A tryptophan on one of the target's beta strands sits at the heart of this site, with other aromatic side chains, small polar residues and a pair of arginines around it. The target is an avidin family protein from Alphaproteobacteria, and the binder is a helical miniprotein of 94 residues. No affinity was measured here: every structure and outcome is a prediction.

Target sequence: MSLIAAILVLAQAGHPVTAGSAWENQSGSVLHIDEVRENGHFHGRYVNNAEGYPCSGVEYRVVGDVFDPLIQFSVVWRSEEETCHSVTGWTGQIEGGRLVTEWRLVRWRDGTVSDFTGESVFERRADGHAE

Starting binder: GPGSPEYQEYRAKFIEAAAELEKAASEEFKYNADAMAFLVARVDQAFDAIDEGDKEKLEELYDYFEDYLKEKLPGYSEESERFLSLLKELIELA

Co-folded model of the target and the binder:
Amino acid sequence: MSLIAAILVLAQAGHPVTAGSAWENQSGSVLHIDEVRENGHFHGRYVNNAEGYPCSGVEYRVVGDVFDPLIQFSVVWRSEEETCHSVTGWTGQIEGGRLVTEWRLVRWRDGTVSDFTGESVFERRADGHAE
Amino acid sequence: GPGSPEYQEYRAKFIEAAAELEKAASEEFKYNADAMAFLVARVDQAFDAIDEGDKEKLEELYDYFEDYLKEKLPGYSEESERFLSLLKELIELA
């Protein structure tokens, strides 16, 4: 491995959004990072673990990108158990052990698009559980 | 059923009530994207059941919303009550 290649690999691994890491938001839902490519593209799973909400434990696929210190990712709310014609995107930044993001949800129904916005802060789980 | 002019009038009112409920929910769920996504999914299921005239599914969704809105949107009782009332009328006309 060349010195240049070693430097680039270390630079990519220098941010905390790494394969196997898990990030919990204020509501207890968890973004699980399954794979992060050298170009910063990642995929994983978004799991609703909030108590008192329906569909606890339902997994949704996530794709996103890290361009340190920036991050974006999205969920299409389609699953075998619960499907809505909607998508959510998060954009924001990595601040230490936190992802500080704004989200936008868009929903299609009968020719009409509704949208809603908000904020989410995800905190890196201390021991990196995926589950 | 769905071929009834009265049913379609209540559906039109339900569209407005659903939008008001979703707006209220978006304020409550500003920091909870999941809750918002799951609410709109359930509202969409209600519209599907309304359009199909599926009384059994509508009754199931009514029970779900009655419990859910009381627990998650207690500060928005006016919006919740209007939503539930119109859903109940649609059930009776289905």

In the starting model, the binder's second helix lay across the site, and the loop before it met the backbone of that tryptophan, Trp103. A script chose the mutations, and each step was compared with the incumbent, the best design so far.

The first step, Asp34Asn, gave a poorer predicted binder. Near the start of the second helix, the amide kept the aspartate's hydrogen bonds to the target's Ser29 and Tyr46. Farther along, the binder's Asp44 stopped packing against the target's Arg107, but the local contacts offered no explanation.

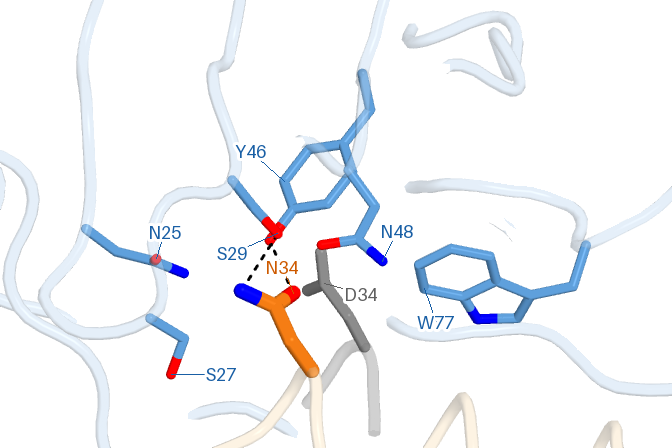
Asp34Asn near the target's Ser29 and Tyr46, with the old side chain in gray, the new one in orange and target residues in blue. The close-ups each come from a single predicted structure, whose polar contacts are dashed; the discussion ignores those that don't recur across predictions.

Asn32Thr, in the loop before that helix, also made a poorer predicted binder. Asparagine had hydrogen-bonded to the target's Ser27, whereas threonine only grazed Ser27 and Glu119. Its branched side chain may have held the polar group in the wrong place.

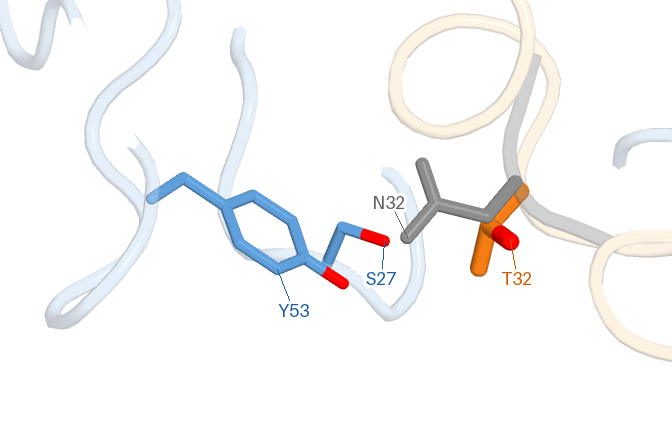
Asn32Thr with the target's Ser27 and Tyr53.

With Glu22Asp + Glu71Gln, the design became a far poorer predicted binder. Glu22, on the first helix, had formed a salt bridge with the target's Arg107 and packed on Phe116, while Glu71, on the third, had no stable contact. The mutant could not be placed reliably on the target. Aspartate's shorter reach is a plausible cause, though the mutations were not separated.

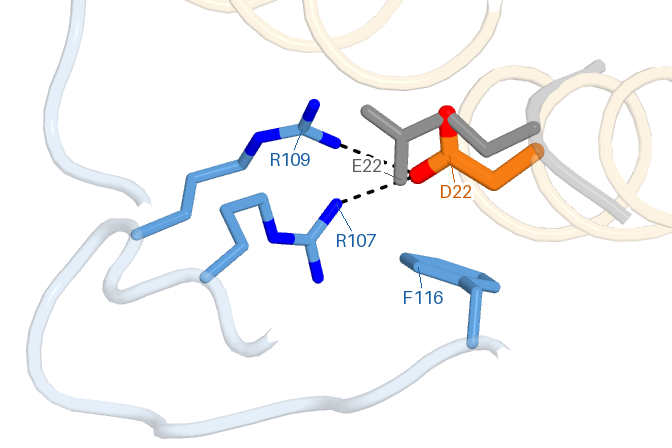
Glu22Asp with the target's Arg107, Arg109 and Phe116.

Ala33Leu + Asp51Phe was a comparable predicted binder, so the incumbent stayed. At the head of the second helix, leucine kept alanine's contacts with the target's Trp90 and Trp103 and added Thr88 and Leu105. Phe51 removed a negative charge near the target's Asp110 but found no partner, and the binder's Arg11 lost its salt bridge to that aspartate. Gains and losses may have cancelled.

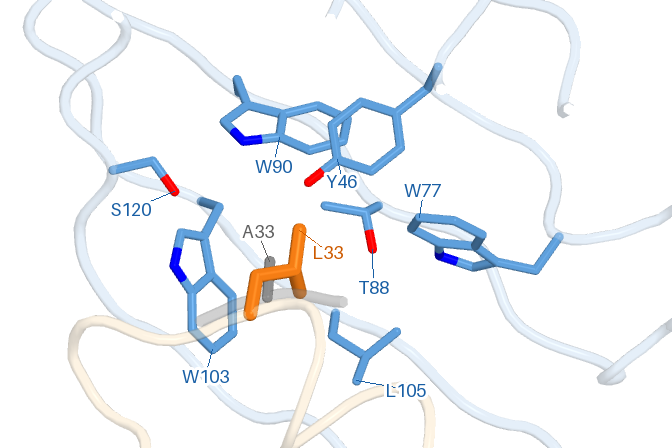
Ala33Leu among the target's Thr88, Trp90, Trp103 and Leu105.

Glu22Trp + Ala35Leu produced a poorer predicted binder. Tryptophan lay against the target's Arg107 and Phe116 but could not replace the salt bridge. On the second helix, Ala35 had packed on the target's Tyr53, and leucine merely brushed Ala50. Either change could have outweighed the new salt bridges from the binder's Asp48 and Asp51 to the target's Arg109.

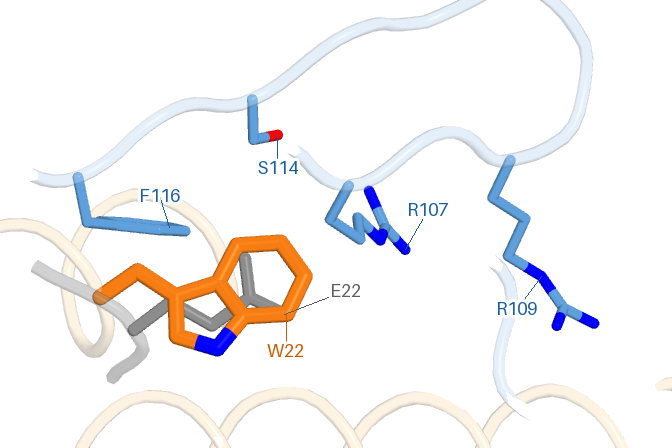
Glu22Trp beside the target's Arg107 and Phe116.

Asn32Asp + Ala33Pro gave a better predicted binder and became the incumbent. Asp32 preserved the hydrogen bond to the target's Ser27, and Pro33 packed on Trp103 and Ser120, where alanine had touched Trp90 and Trp103. Aspartate caps helices well and proline suits their first turn, so the pair may have steadied this junction. Neither can be credited alone.

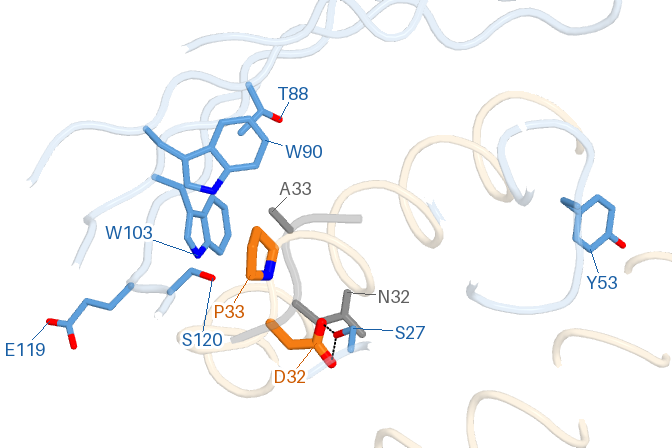
Asn32Asp + Ala33Pro near the target's Ser27, Trp103 and Ser120.

Next came Glu22Tyr, a far poorer predicted binder. Tyrosine still touched the target's Phe116, but the salt bridge to Arg107 vanished, as did the binder's contacts from Ser26 to Phe116 and from Val40 to Arg107. Together with the aspartate and tryptophan variants, this suggested that position 22 needs both glutamate's charge and its length.

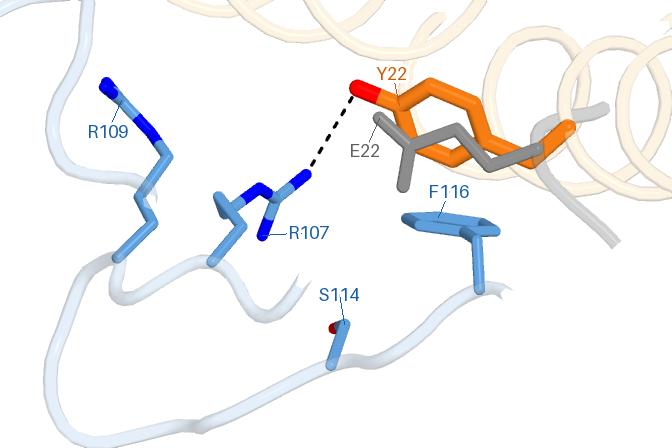
Glu22Tyr with the target's Arg107 and Phe116.

Lys30Asn, in the binder's loop, yielded a poorer predicted binder. Both residues made backbone hydrogen bonds with the target's Trp103 and Glu119, and the neighboring Tyr31 even gained a bond to Glu119. The contacts left this result unexplained.

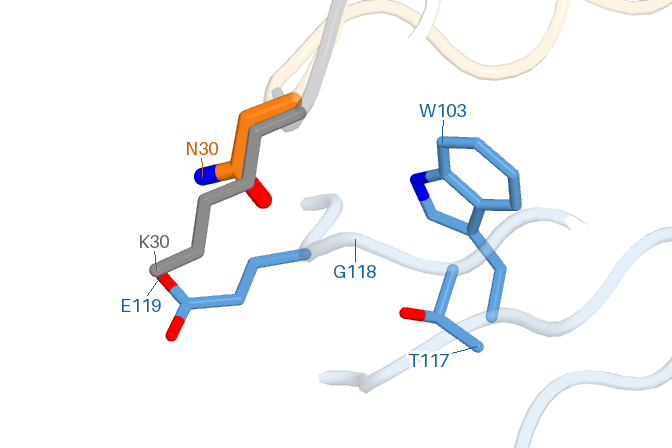
Lys30Asn alongside the target's Trp103 and Glu119.

Phe29Ala + Arg42Ile was likewise a poorer predicted binder. Position 29, at the end of the first helix, scarcely reached the target's Trp103 before or after. On the second helix, Arg42 had no consistent partner in this incumbent, and isoleucine just skimmed the target's Pro54. With so little changed at the interface, losing phenylalanine's bulk within the binder is one possible cause.

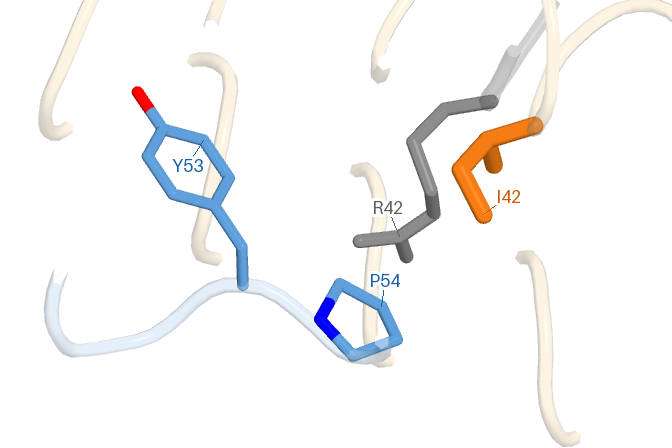
Arg42Ile near the target's Tyr53 and Pro54.

Asp34Ala left the design an equivalent predicted binder and was not kept. Alanine gave up hydrogen bonds to the target's Asn25, Ser29 and Tyr46 and packed against Asn48 and Trp77 instead. Burying a carboxylate costs it its water, which may offset the bonds it makes. Those bonds looked dispensable here, although that does not explain why asparagine had fared worse in the earlier design.

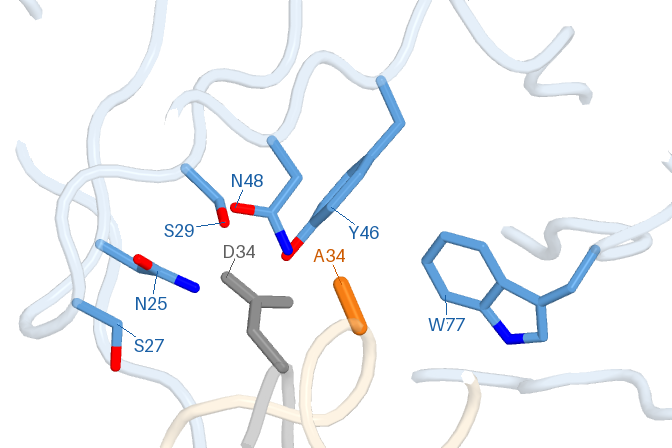
Asp34Ala among the target's Asn25, Ser29, Tyr46, Asn48 and Trp77.

Phe38Gly + Arg42Lys made a better predicted binder, and both mutations were carried forward. Midway along the second helix, Phe38 had by then only a light touch on the target's Ala50 and Cys55, and glycine was similarly faint against Tyr53 and Pro54. Lys42, however, packed on Pro54. Removing the ring may have let the helix settle against this target loop, but the two effects were not isolated.

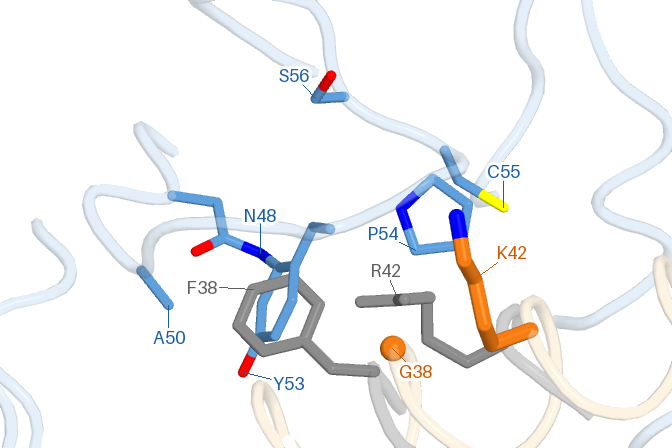
Phe38Gly + Arg42Lys facing the target's Ala50, Tyr53, Pro54 and Cys55.

Lys42Arg then gave a better predicted binder still, returning arginine to the incumbent. It kept the packing on the target's Pro54 and added a hydrogen bond to the backbone of Gly52, while the binder's Asp34 gained a backbone bond with the target's Asn48. Arginine had made no such contacts just before Phe38 was removed, so its value probably depended on the room glycine left.

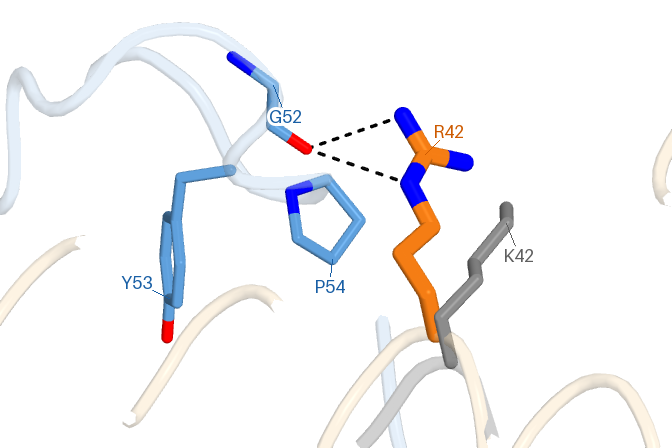
Lys42Arg with the target's Gly52, Tyr53 and Pro54.

The Gln45Gly mutant was a poorer predicted binder. From the second helix, glutamine had packed against and hydrogen-bonded to the target's Glu82, and glycine did neither. Contacts elsewhere with the target's Gln26, Asn48 and Glu51 went too, perhaps because another glycine loosened the helix.

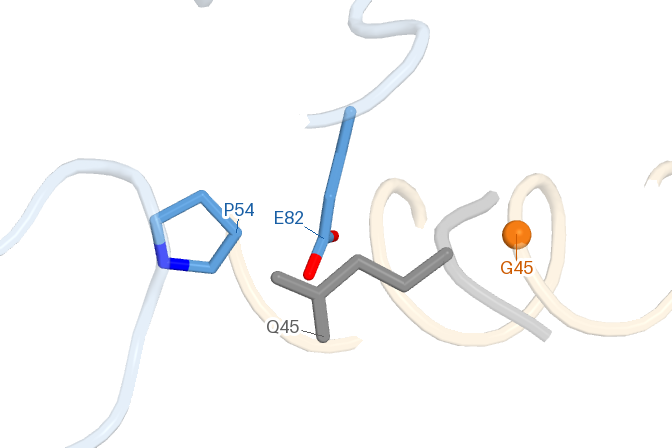
Gln45Gly near the target's Pro54 and Glu82.

Tyr31Leu resulted in a far poorer predicted binder. This loop tyrosine had packed on the target's Glu119 and made a backbone hydrogen bond with Gln26. Leucine hardly met the target, only grazing Trp103, and the binder's Lys30 lost its backbone bonds with Trp103 and Glu119. The aromatic ring seems to have held the loop in register.

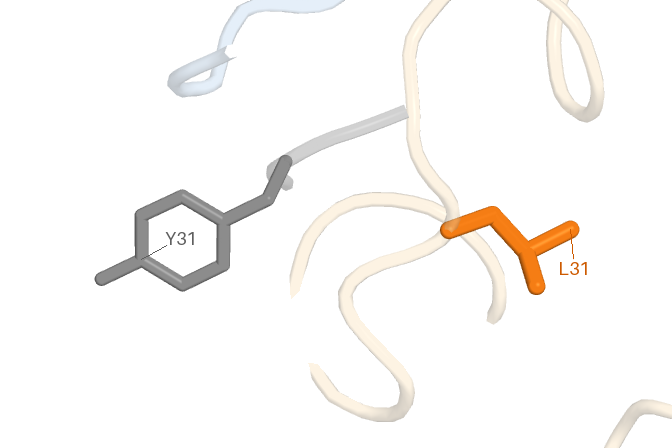
Tyr31Leu, with the old binder laid onto the new pose and no target residue close enough to draw.

Phe47Leu, toward the far end of the second helix, was neither a better nor a poorer predicted binder, and the incumbent stood. Both side chains packed on the target's Arg109, to which the binder's Asp44 gained a backbone hydrogen bond. A nonpolar surface apparently sufficed there, with or without a ring.

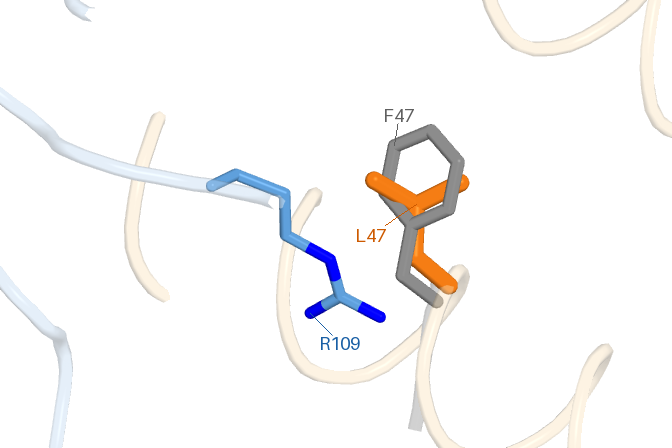
Phe47Leu against the target's Arg109.

Tyr64Phe, on the third helix, gave a better predicted binder and was kept. Tyrosine had packed on the target's Gly52 and hydrogen-bonded to its backbone, and phenylalanine retained only the packing. Since the binder's Arg42 already bonded to that backbone, the hydroxyl may have been redundant and costly to bury.

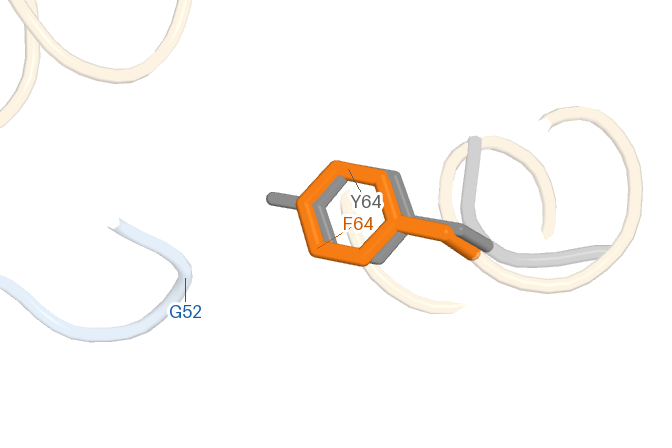
Tyr64Phe beside the target's Gly52.

That design was the best overall, a far better predicted binder than the start, with a confidently modelled interface. It carried Asn32Asp + Ala33Pro + Phe38Gly + Tyr64Phe, with position 42 back at its original arginine.

Final binder: GPGSPEYQEYRAKFIEAAAELEKAASEEFKYDPDAMAGLVARVDQAFDAIDEGDKEKLEELYDFFEDYLKEKLPGYSEESERFLSLLKELIELA

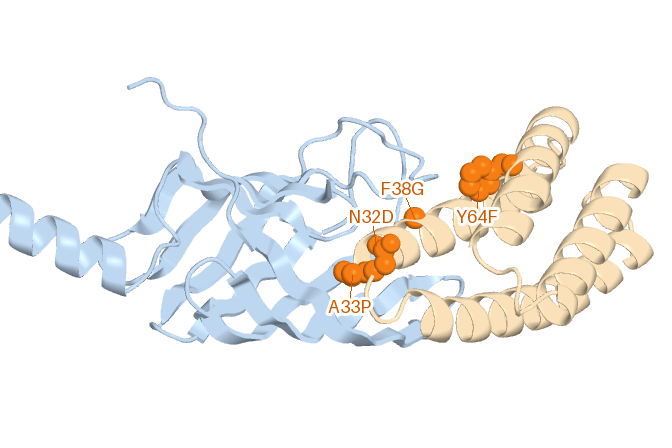
The final complex, with the target in pale blue, the binder in pale orange and side chains that differ from the start as orange spheres.

For this target, the predictions favor a glutamate at binder position 22, reaching the target's Arg107 while resting on Phe116. They also favor Lys30 and Tyr31 in the loop, holding the binder's backbone against the target's Trp103 and Glu119, followed by the Asp32 and Pro33 pair to meet Ser27 and the tryptophans. In the final model, the binder's Met36, Ala37 and Val40 covered the aromatic patch, and its Asp44, Asp48 and Asp51 paired with the target's arginines, though the run did not isolate their contributions.

Facing the target's loop at Gly52 and Pro54, the favored combination is glycine at binder position 38, arginine at 42 and phenylalanine at 64, with Gln45 reaching the target's Glu82. Position 47 tolerates leucine, and 34 tolerates alanine. The predictions argue against shortening Glu22 or making it aromatic, against leucine at 31, threonine at 32 or glycine at 45, and against asparagine at 30 or 34, even where the local hydrogen bonds appear to survive.